# Substitutions in a nanobody against a Methylacidiphilum peroxiredoxin

The starting design is a 124-residue nanobody, modelled with all three CDRs and part of its framework against a peroxiredoxin from Methylacidiphilum.

Target sequence: MIKILTFILTVSRQSSRYQQFLEKLFFYHNQGYQIYIFCLDEGVKEIESLATLAEGVHVLGCAYANQARSLPVIEKATYGGLGLLADLIFGSDLIMAF

Starting nanobody: QVQLQESGGGLEQAGDSLRLSCAASGLTASHYQMGWFRQAPGKEREFVAYIPSDGDITYYTNSVKGRFTISRDNAKNTVYLQMNSLKPEDTAVYYCARKDFSRLGRRIVLRDYWGQGTQVTVSS

Modelled complex:
């Protein structure tokens, strides 16, 4: 049974926590986890770069945060609100926030 | 199986209006988003507008803001794109797109669906 790890990403690459996020992302991806990244707040700035990162890495984002920052909608990403995040959390084996 | 059928494309003059429709049929997801992308000759497909299933927030690419309006008729499972003040730069194939998100116990399912496209041509 494939394990699911969901990251809740609230920071952009300008934060030192972004590097910590990437280290965990690559570690668990290499362990065979299916990875979901729900981007909130400043994390929505990273949707474009994360959306093409690797097979088995899926990017989602807060529609309100993305719109508030006038950021483009990325074809490969999925956008929604807290209801989407809640269902993602309940479907995951492991949750990490940054 | 979700299927998307676009209609309403055609040839228009600059300044005119056109309304595209996208009827959806098939499986119901817990969350979804529907919208429009377009691809002009020789260019990559670009986002135009979307409307998520959760709420009334509509979102547009900057070049169409104030001119295009996306709306949804839930009774007909149909999304519309009202395109006003058309410009030659709007010439493209317009694709209806839907992204479904479903949770099946401890399994997450994401599905992307695309229509076949409808041509919009705007003459100067």
């Amino acid at each position: 049974m494939i394990k699911i790890l969901t990251f809740i990403l609230t920071v952009s690459r300008q934060s030192s926590r972004y590097q910590q996020f990437l280290e965990k992302l690559f570690f668990y991806h290499n362990q065979g986890y299916q990875i979901y990244i729900f981007c909130l707040d400043e994390g929505v700035k990273e949707i474009e770069s994360l959306a093409t990162l690797a097979e088995g890495v899926h990017v989602l984002g807060c529609a309100y945060a993305n719109q508030a920052r006038s950021l483009p909608v990325i074809e490969k990403a999925t956008y929604g609100g807290l209801g989407l995040l809640a269902d993602l959390i309940f479907g995951s084996d492991l949750i990490m926030a940054f | 199986q979700v299927q998307l059928q676009e209609s309403g494309g055609g040839l228009e003059q600059a300044g005119d209006s056109l309304r595209l429709s996208c009827a959806a049929s098939g499986l119901t997801a817990s969350h979804y988003q529907m919208g429009w992308f377009r691809q002009a000759p020789g260019k990559e497909r670009e986002f135009v507008a979307y409307i998520p299933s959760d709420g009334d927030i509509t979102y547009y690419t900057n070049s169409v803001k104030g001119r295009f309006t996306i709306s949804r008729d839930n009774a007909k499972n149909t999304v519309y794109l009202q395109m006003n003040s058309l410009k030659p730069e709007d010439t493209a194939v317009y694709y209806c797109a839907r992204k479904d998100f479903s949770r099946l116990g401890r399994r997450i399912v994401l599905r992307d669906y695309w229509g076949q496209g409808t041509q919009v041509t705007v003459s100067s």

Numbering runs sequentially along each chain and follows no antibody scheme. All structures and binding effects here are computed predictions, not measurements.

The binder's CDR3 reaches across the target helix bearing L84, D87 and L88 to the strand residues I4, Y36 and H58. CDR1 meets that helix and target Y79, CDR2 lies by target Q67, V73 and Y79, and framework residues flank target E75. Each round modifies the best design so far, the incumbent.

## Round 1: K99D and G105N

What happens when CDR3 takes K99D and G105N together? Predicted binding is reduced. Binder K99 hydrogen-bonds to the backbone of target E75 and packs against A77 and T78, while binder G105 only grazes target F90 and G91. The variant cannot be placed reliably. A short acid near E75 may be unfavorable, but either substitution could be responsible.

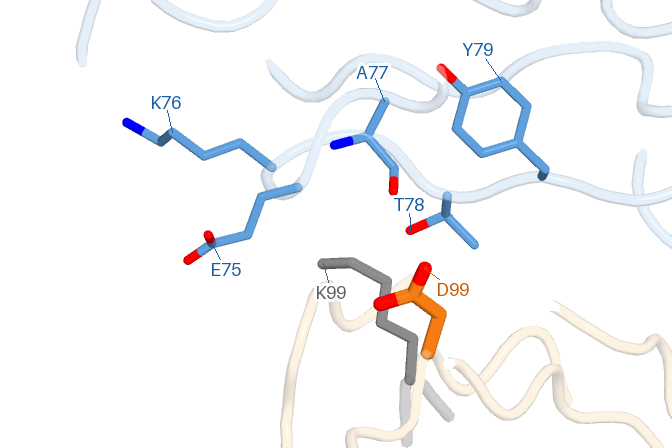
K99D, laid onto the earlier design's pose, is shown by target E75 to Y79, with the old side chain gray, the new one orange and target residues blue. Throughout, dashed lines are the polar contacts of just the one model drawn; the discussion ignores those that don't recur across predictions.

## Round 2: I57V

How does I57V in CDR2 compare? It is predicted to be neutral, and the incumbent stays. The isoleucine only brushes target Y64 and Q67, and valine makes no lasting contact, so the missing carbon probably contributes little.

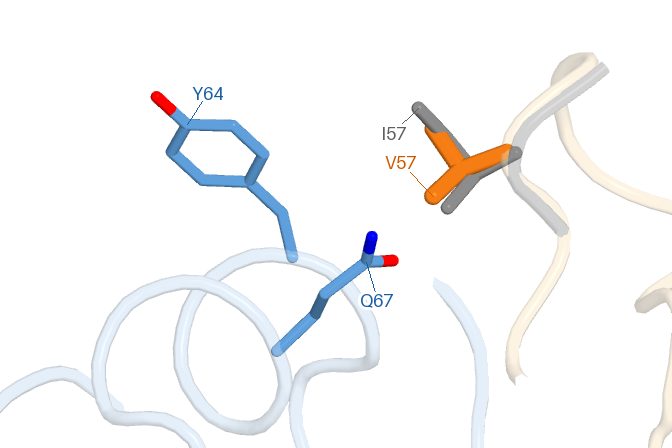
I57V is shown with target Y64 and Q67.

## Round 3: Y50I

What does Y50I do in CDR2? Predicted binding is unchanged, so tyrosine is kept. Both side chains rest against target V73 and Y79, suggesting that a nonpolar surface suffices here without a ring or hydroxyl.

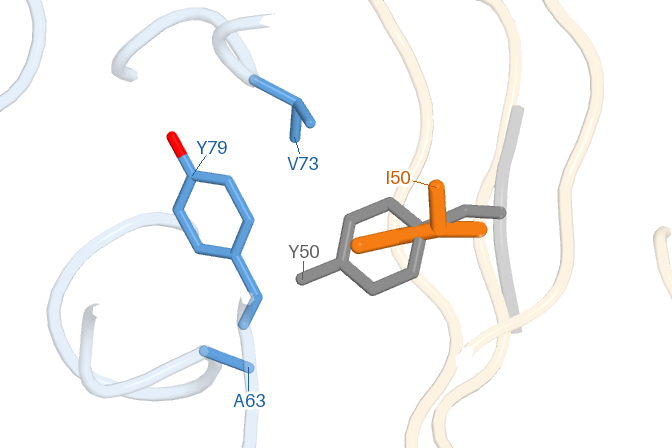
Y50I is shown with target A63, V73 and Y79.

## Round 4: K99S and F101L

How does CDR3 respond to K99S with F101L? The variant is predicted to bind far worse. In the incumbent, binder K99 holds the target's E75 to T78 stretch, and binder F101 sits against target L60, L84, D87 and L88. With both side chains smaller, no dependable pose emerges, and their effects cannot be separated.

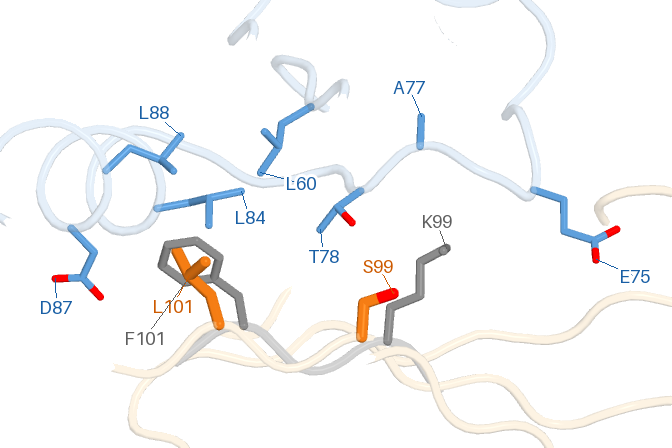
F101L and K99S are shown with target L60, E75, A77, T78, L84, D87 and L88.

## Round 5: Q33M

What follows from Q33M in CDR1? Predicted binding is improved, and this becomes the incumbent. Glutamine hydrogen-bonds to the backbone of target Y79, whereas methionine packs against T78 and Y79. Covering this strand with a flexible, nonpolar side chain apparently outweighs the lost bond.

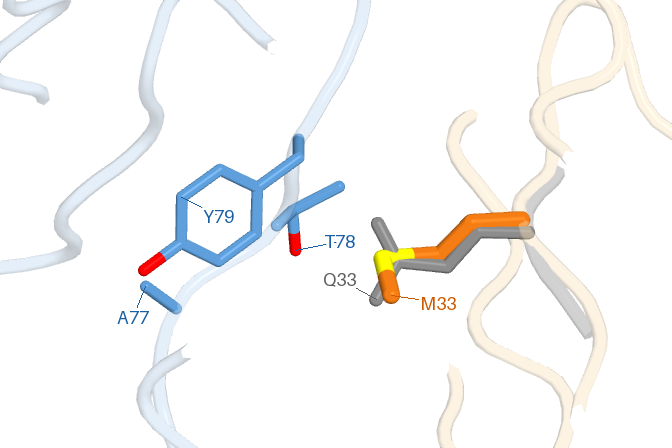
Q33M is shown with target A77, T78 and Y79.

## Round 6: P52I

How does P52I in CDR2 fare? It is predicted to be strongly beneficial and is carried forward. Proline scarcely reaches target A63 and Y79, but isoleucine packs against both, plausibly filling a gap. Nearby, binder Y50 leaves target Y79, and binder Y59 trades target A63 for V73 and a hydrogen bond to the L71 backbone. That rearrangement may also contribute.

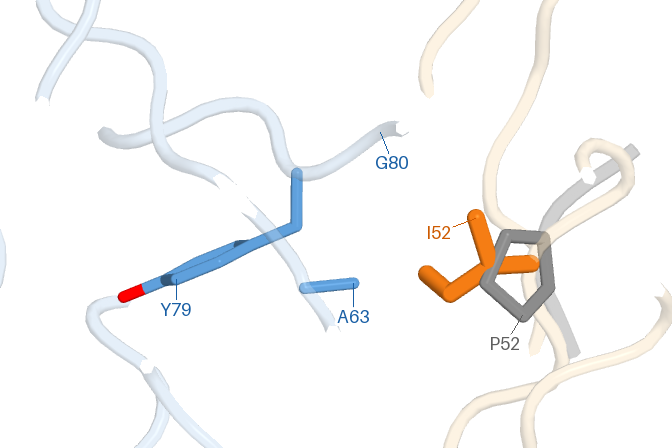
P52I is shown with target A63, Y79 and G80.

## Round 7: K99I

What is the effect of K99I in CDR3? This design is expected to be a much weaker binder. No reliable pose remains to replace the lysine's contacts with target E75, A77 and T78. Isoleucine is shorter and cannot donate a side-chain hydrogen bond, so reach and polarity probably matter here.

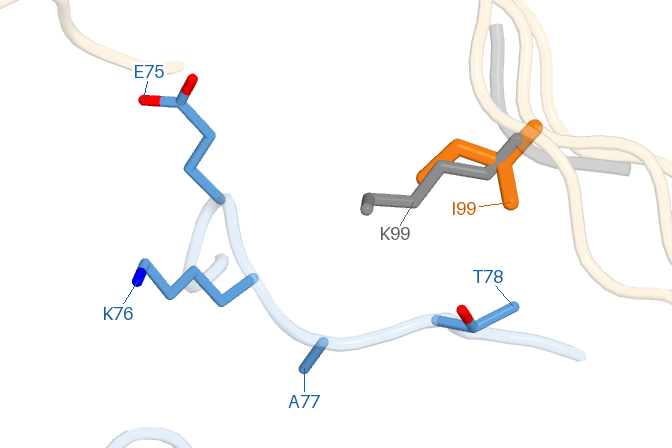
K99I is shown with target E75, K76, A77 and T78.

## Round 8: I108Y

Where does I108Y in CDR3 rank? It ranks far worse. Isoleucine nestles among target I4, Y36, L88 and G91. Tyrosine adds a backbone hydrogen bond to Y36 and touches D87 and G91, but gives up I4 and L88. Binder F101 and R103 also lose contacts with target D87, suggesting that the ring fits this hydrophobic patch poorly and disturbs the loop.

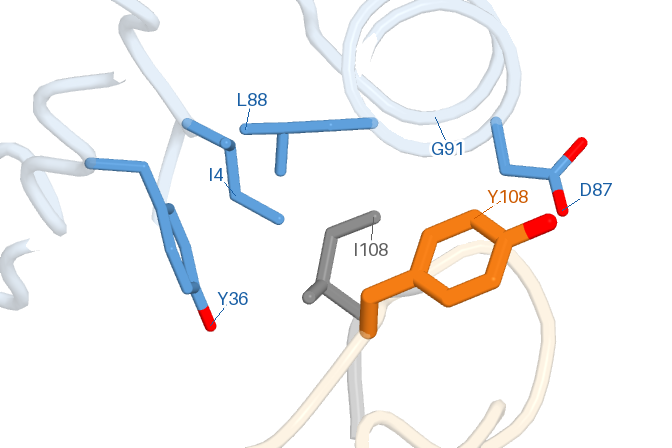
I108Y is shown with target I4, Y36, D87, L88 and G91.

## Round 9: K99W and R106A

What comes of pairing K99W with R106A in CDR3? Predicted binding is sharply reduced. Tryptophan keeps the hydrogen bond to the target E75 backbone but loses A77 and T78. Alanine gives up the arginine's hydrogen bond to the target S92 backbone and its salt bridge with D93. Either loss could account for the drop.

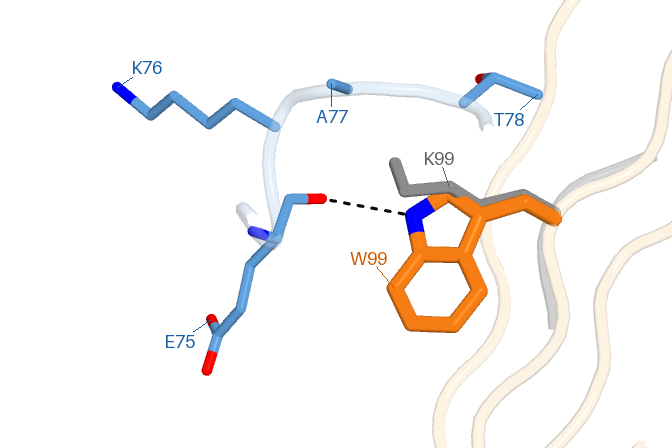
K99W is shown with target E75, K76, A77 and T78.

## Round 10: T58Y and K99E

How do T58Y in CDR2 and K99E in CDR3 work together? The pair is predicted to be deleterious. Binder position 58 keeps its backbone hydrogen bond to target Q67. Glutamate hydrogen-bonds to target T78 but loses E75 and A77. Reversing the charge near acidic E75 is a plausible cause, though it is not tested alone.

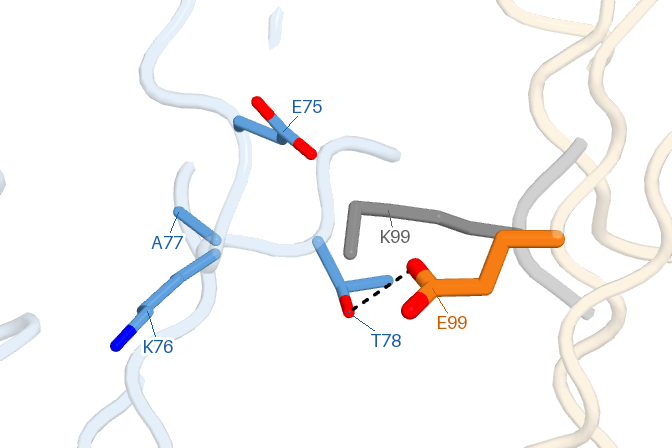
K99E is shown with target E75, K76, A77 and T78.

## Round 11: G105I

What does G105I change in CDR3? Predicted binding stays about the same, and glycine is retained. Glycine skims target F90 and G91, while isoleucine finds no consistent partner. Contacts shift elsewhere without net benefit, so this position seems peripheral.

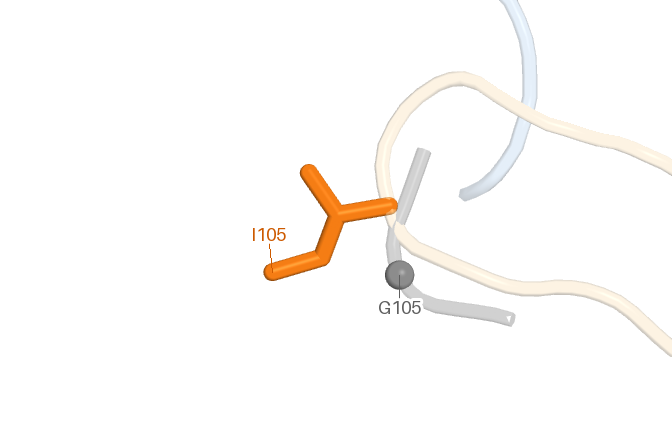
G105I is shown with no target residue close enough to draw.

## Round 12: T58S

How does T58S in CDR2 turn out? It is predicted to be neutral, leaving the incumbent in place. Serine, like threonine and tyrosine, hydrogen-bonds to target Q67 in a backbone interaction, so the side chain probably matters little to this contact.

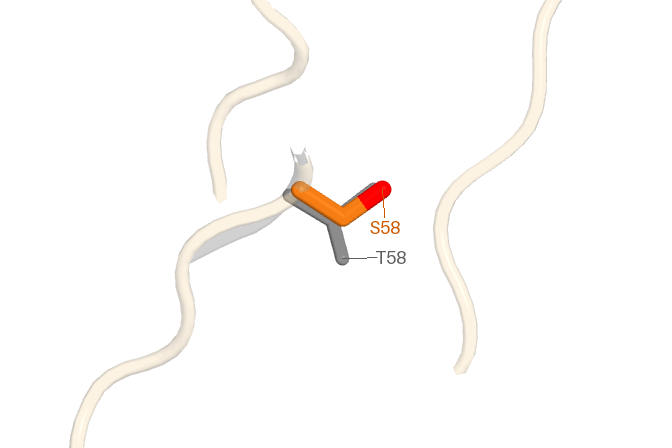
T58S is shown with no target residue near enough to draw.

## Round 13: Y50Q and L110A

What results from Y50Q in CDR2 plus L110A in CDR3? The variant is predicted to bind much worse. Glutamine hardly reaches target V73, where tyrosine packs, and alanine loses the leucine's hold on target Y36 and H58. Both remove nonpolar contact, a likely cause, but their shares are unknown.

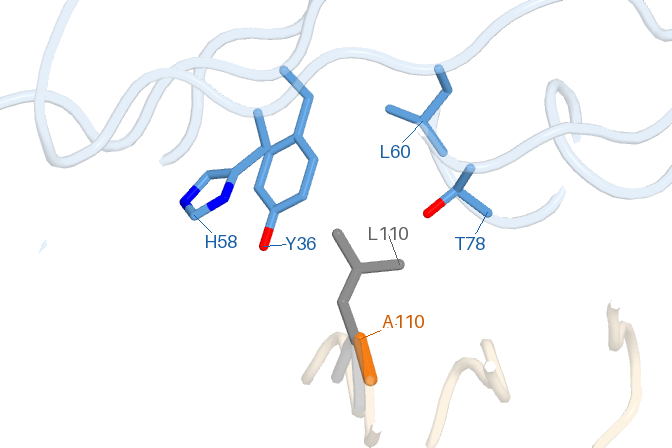
L110A is shown with target Y36, H58, L60 and T78.

## Round 14: I52L and R103L

How do I52L in CDR2 and R103L in CDR3 compare with the incumbent? The design is expected to be a stronger binder, and both substitutions are carried forward. Binder position 52 moves from target A63 and Y79 to G80. Binder L103 still packs against target D87 and F90, but loses the arginine's salt bridge and hydrogen bond with D87, along with its G91 contact.

Meanwhile, binder R106 trades its salt bridge with target D93 for packing and a hydrogen bond at F90. The contacts do not clearly explain the gain, and neither substitution can take sole credit.

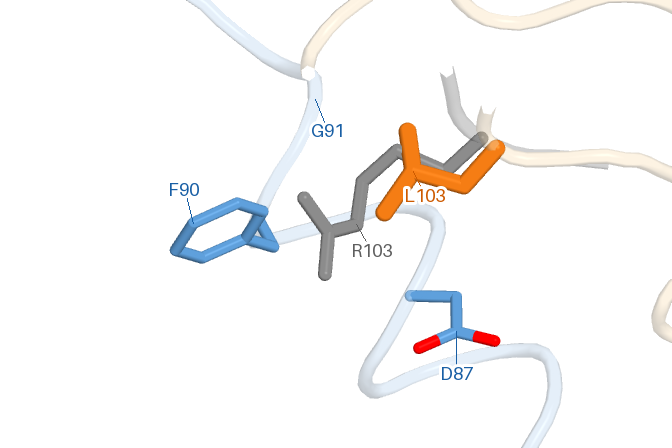
R103L is shown with target D87, F90 and G91.

## Round 15: M33Q and L103R

What happens with M33Q in CDR1 and L103R in CDR3? Predicted binding is essentially unchanged, so the incumbent stands. Glutamine regains its hydrogen bond to the target Y79 backbone but loses T78, and arginine restores the salt bridge with target D87. The two effects may cancel, or both may be small alongside binder L52.

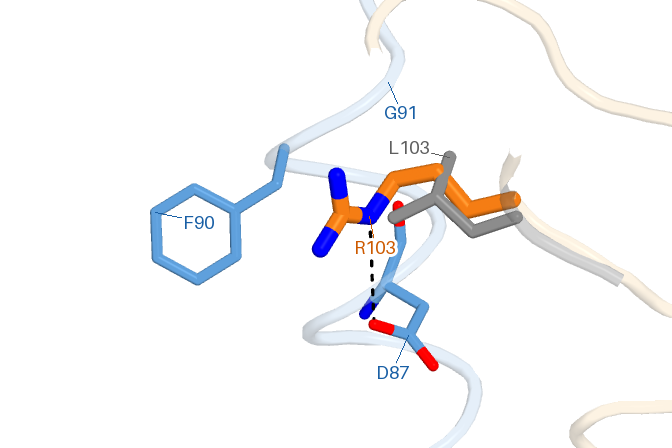
L103R is shown with target D87, F90 and G91.

## Round 16: Y59F and K99P

What do Y59F in CDR2 and K99P in CDR3 produce? Predicted binding is greatly reduced, and the variant has no trustworthy pose. Binder Y59 lies against target Q67 and V73 and hydrogen-bonds to the L71 backbone, probably through the hydroxyl that phenylalanine lacks. Proline removes the lysine that reaches target E75 and constrains the loop. Given round 7, losing lysine may be enough, so the hydroxyl's value remains uncertain.

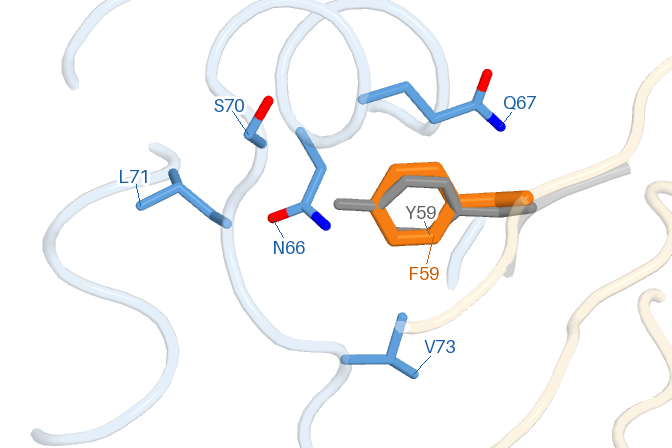
Y59F, laid onto the earlier design's pose, is shown with target N66, Q67, S70, L71 and V73.

## The final design

The overall best comes from round 14 and carries Q33M, P52L and R103L. It is predicted to bind far better than the start, with a confidently modelled interface.

Final nanobody: QVQLQESGGGLEQAGDSLRLSCAASGLTASHYMMGWFRQAPGKEREFVAYILSDGDITYYTNSVKGRFTISRDNAKNTVYLQMNSLKPEDTAVYYCARKDFSLLGRRIVLRDYWGQGTQVTVSS

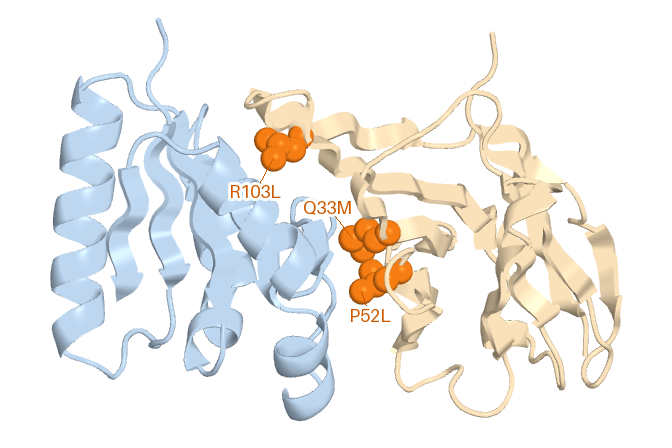
The whole final complex is shown with the target pale blue, the binder pale orange and side chains that differ from the start as orange spheres.

## What this target wants

The predictions favor keeping lysine at binder position 99, beside target E75, A77 and T78. Every variant replacing it ranks worse, although only K99I isolates the position. Binder F37, R45 and W114 also meet E75 but are not varied.

Around that lysine, the predictions favor well-fitted nonpolar side chains. Leucine or isoleucine suits binder position 52 near target Y79 and G80, and methionine suits 33, though its advantage is uncertain in the final design. Isoleucine fits 108 against target I4, Y36 and L88, and tyrosine or isoleucine can cover target V73 from 50. Binder Y59, F101, R106 and L110 are worth retaining, on the weaker evidence of paired substitutions.

Binder positions 57, 58 and 105 tolerate the single substitutions tried, and 103 appears not to need its salt bridge. The predictions argue against replacing K99, returning to proline at 52, putting tyrosine at 108, or stripping nonpolar contact from 50 and 110 together.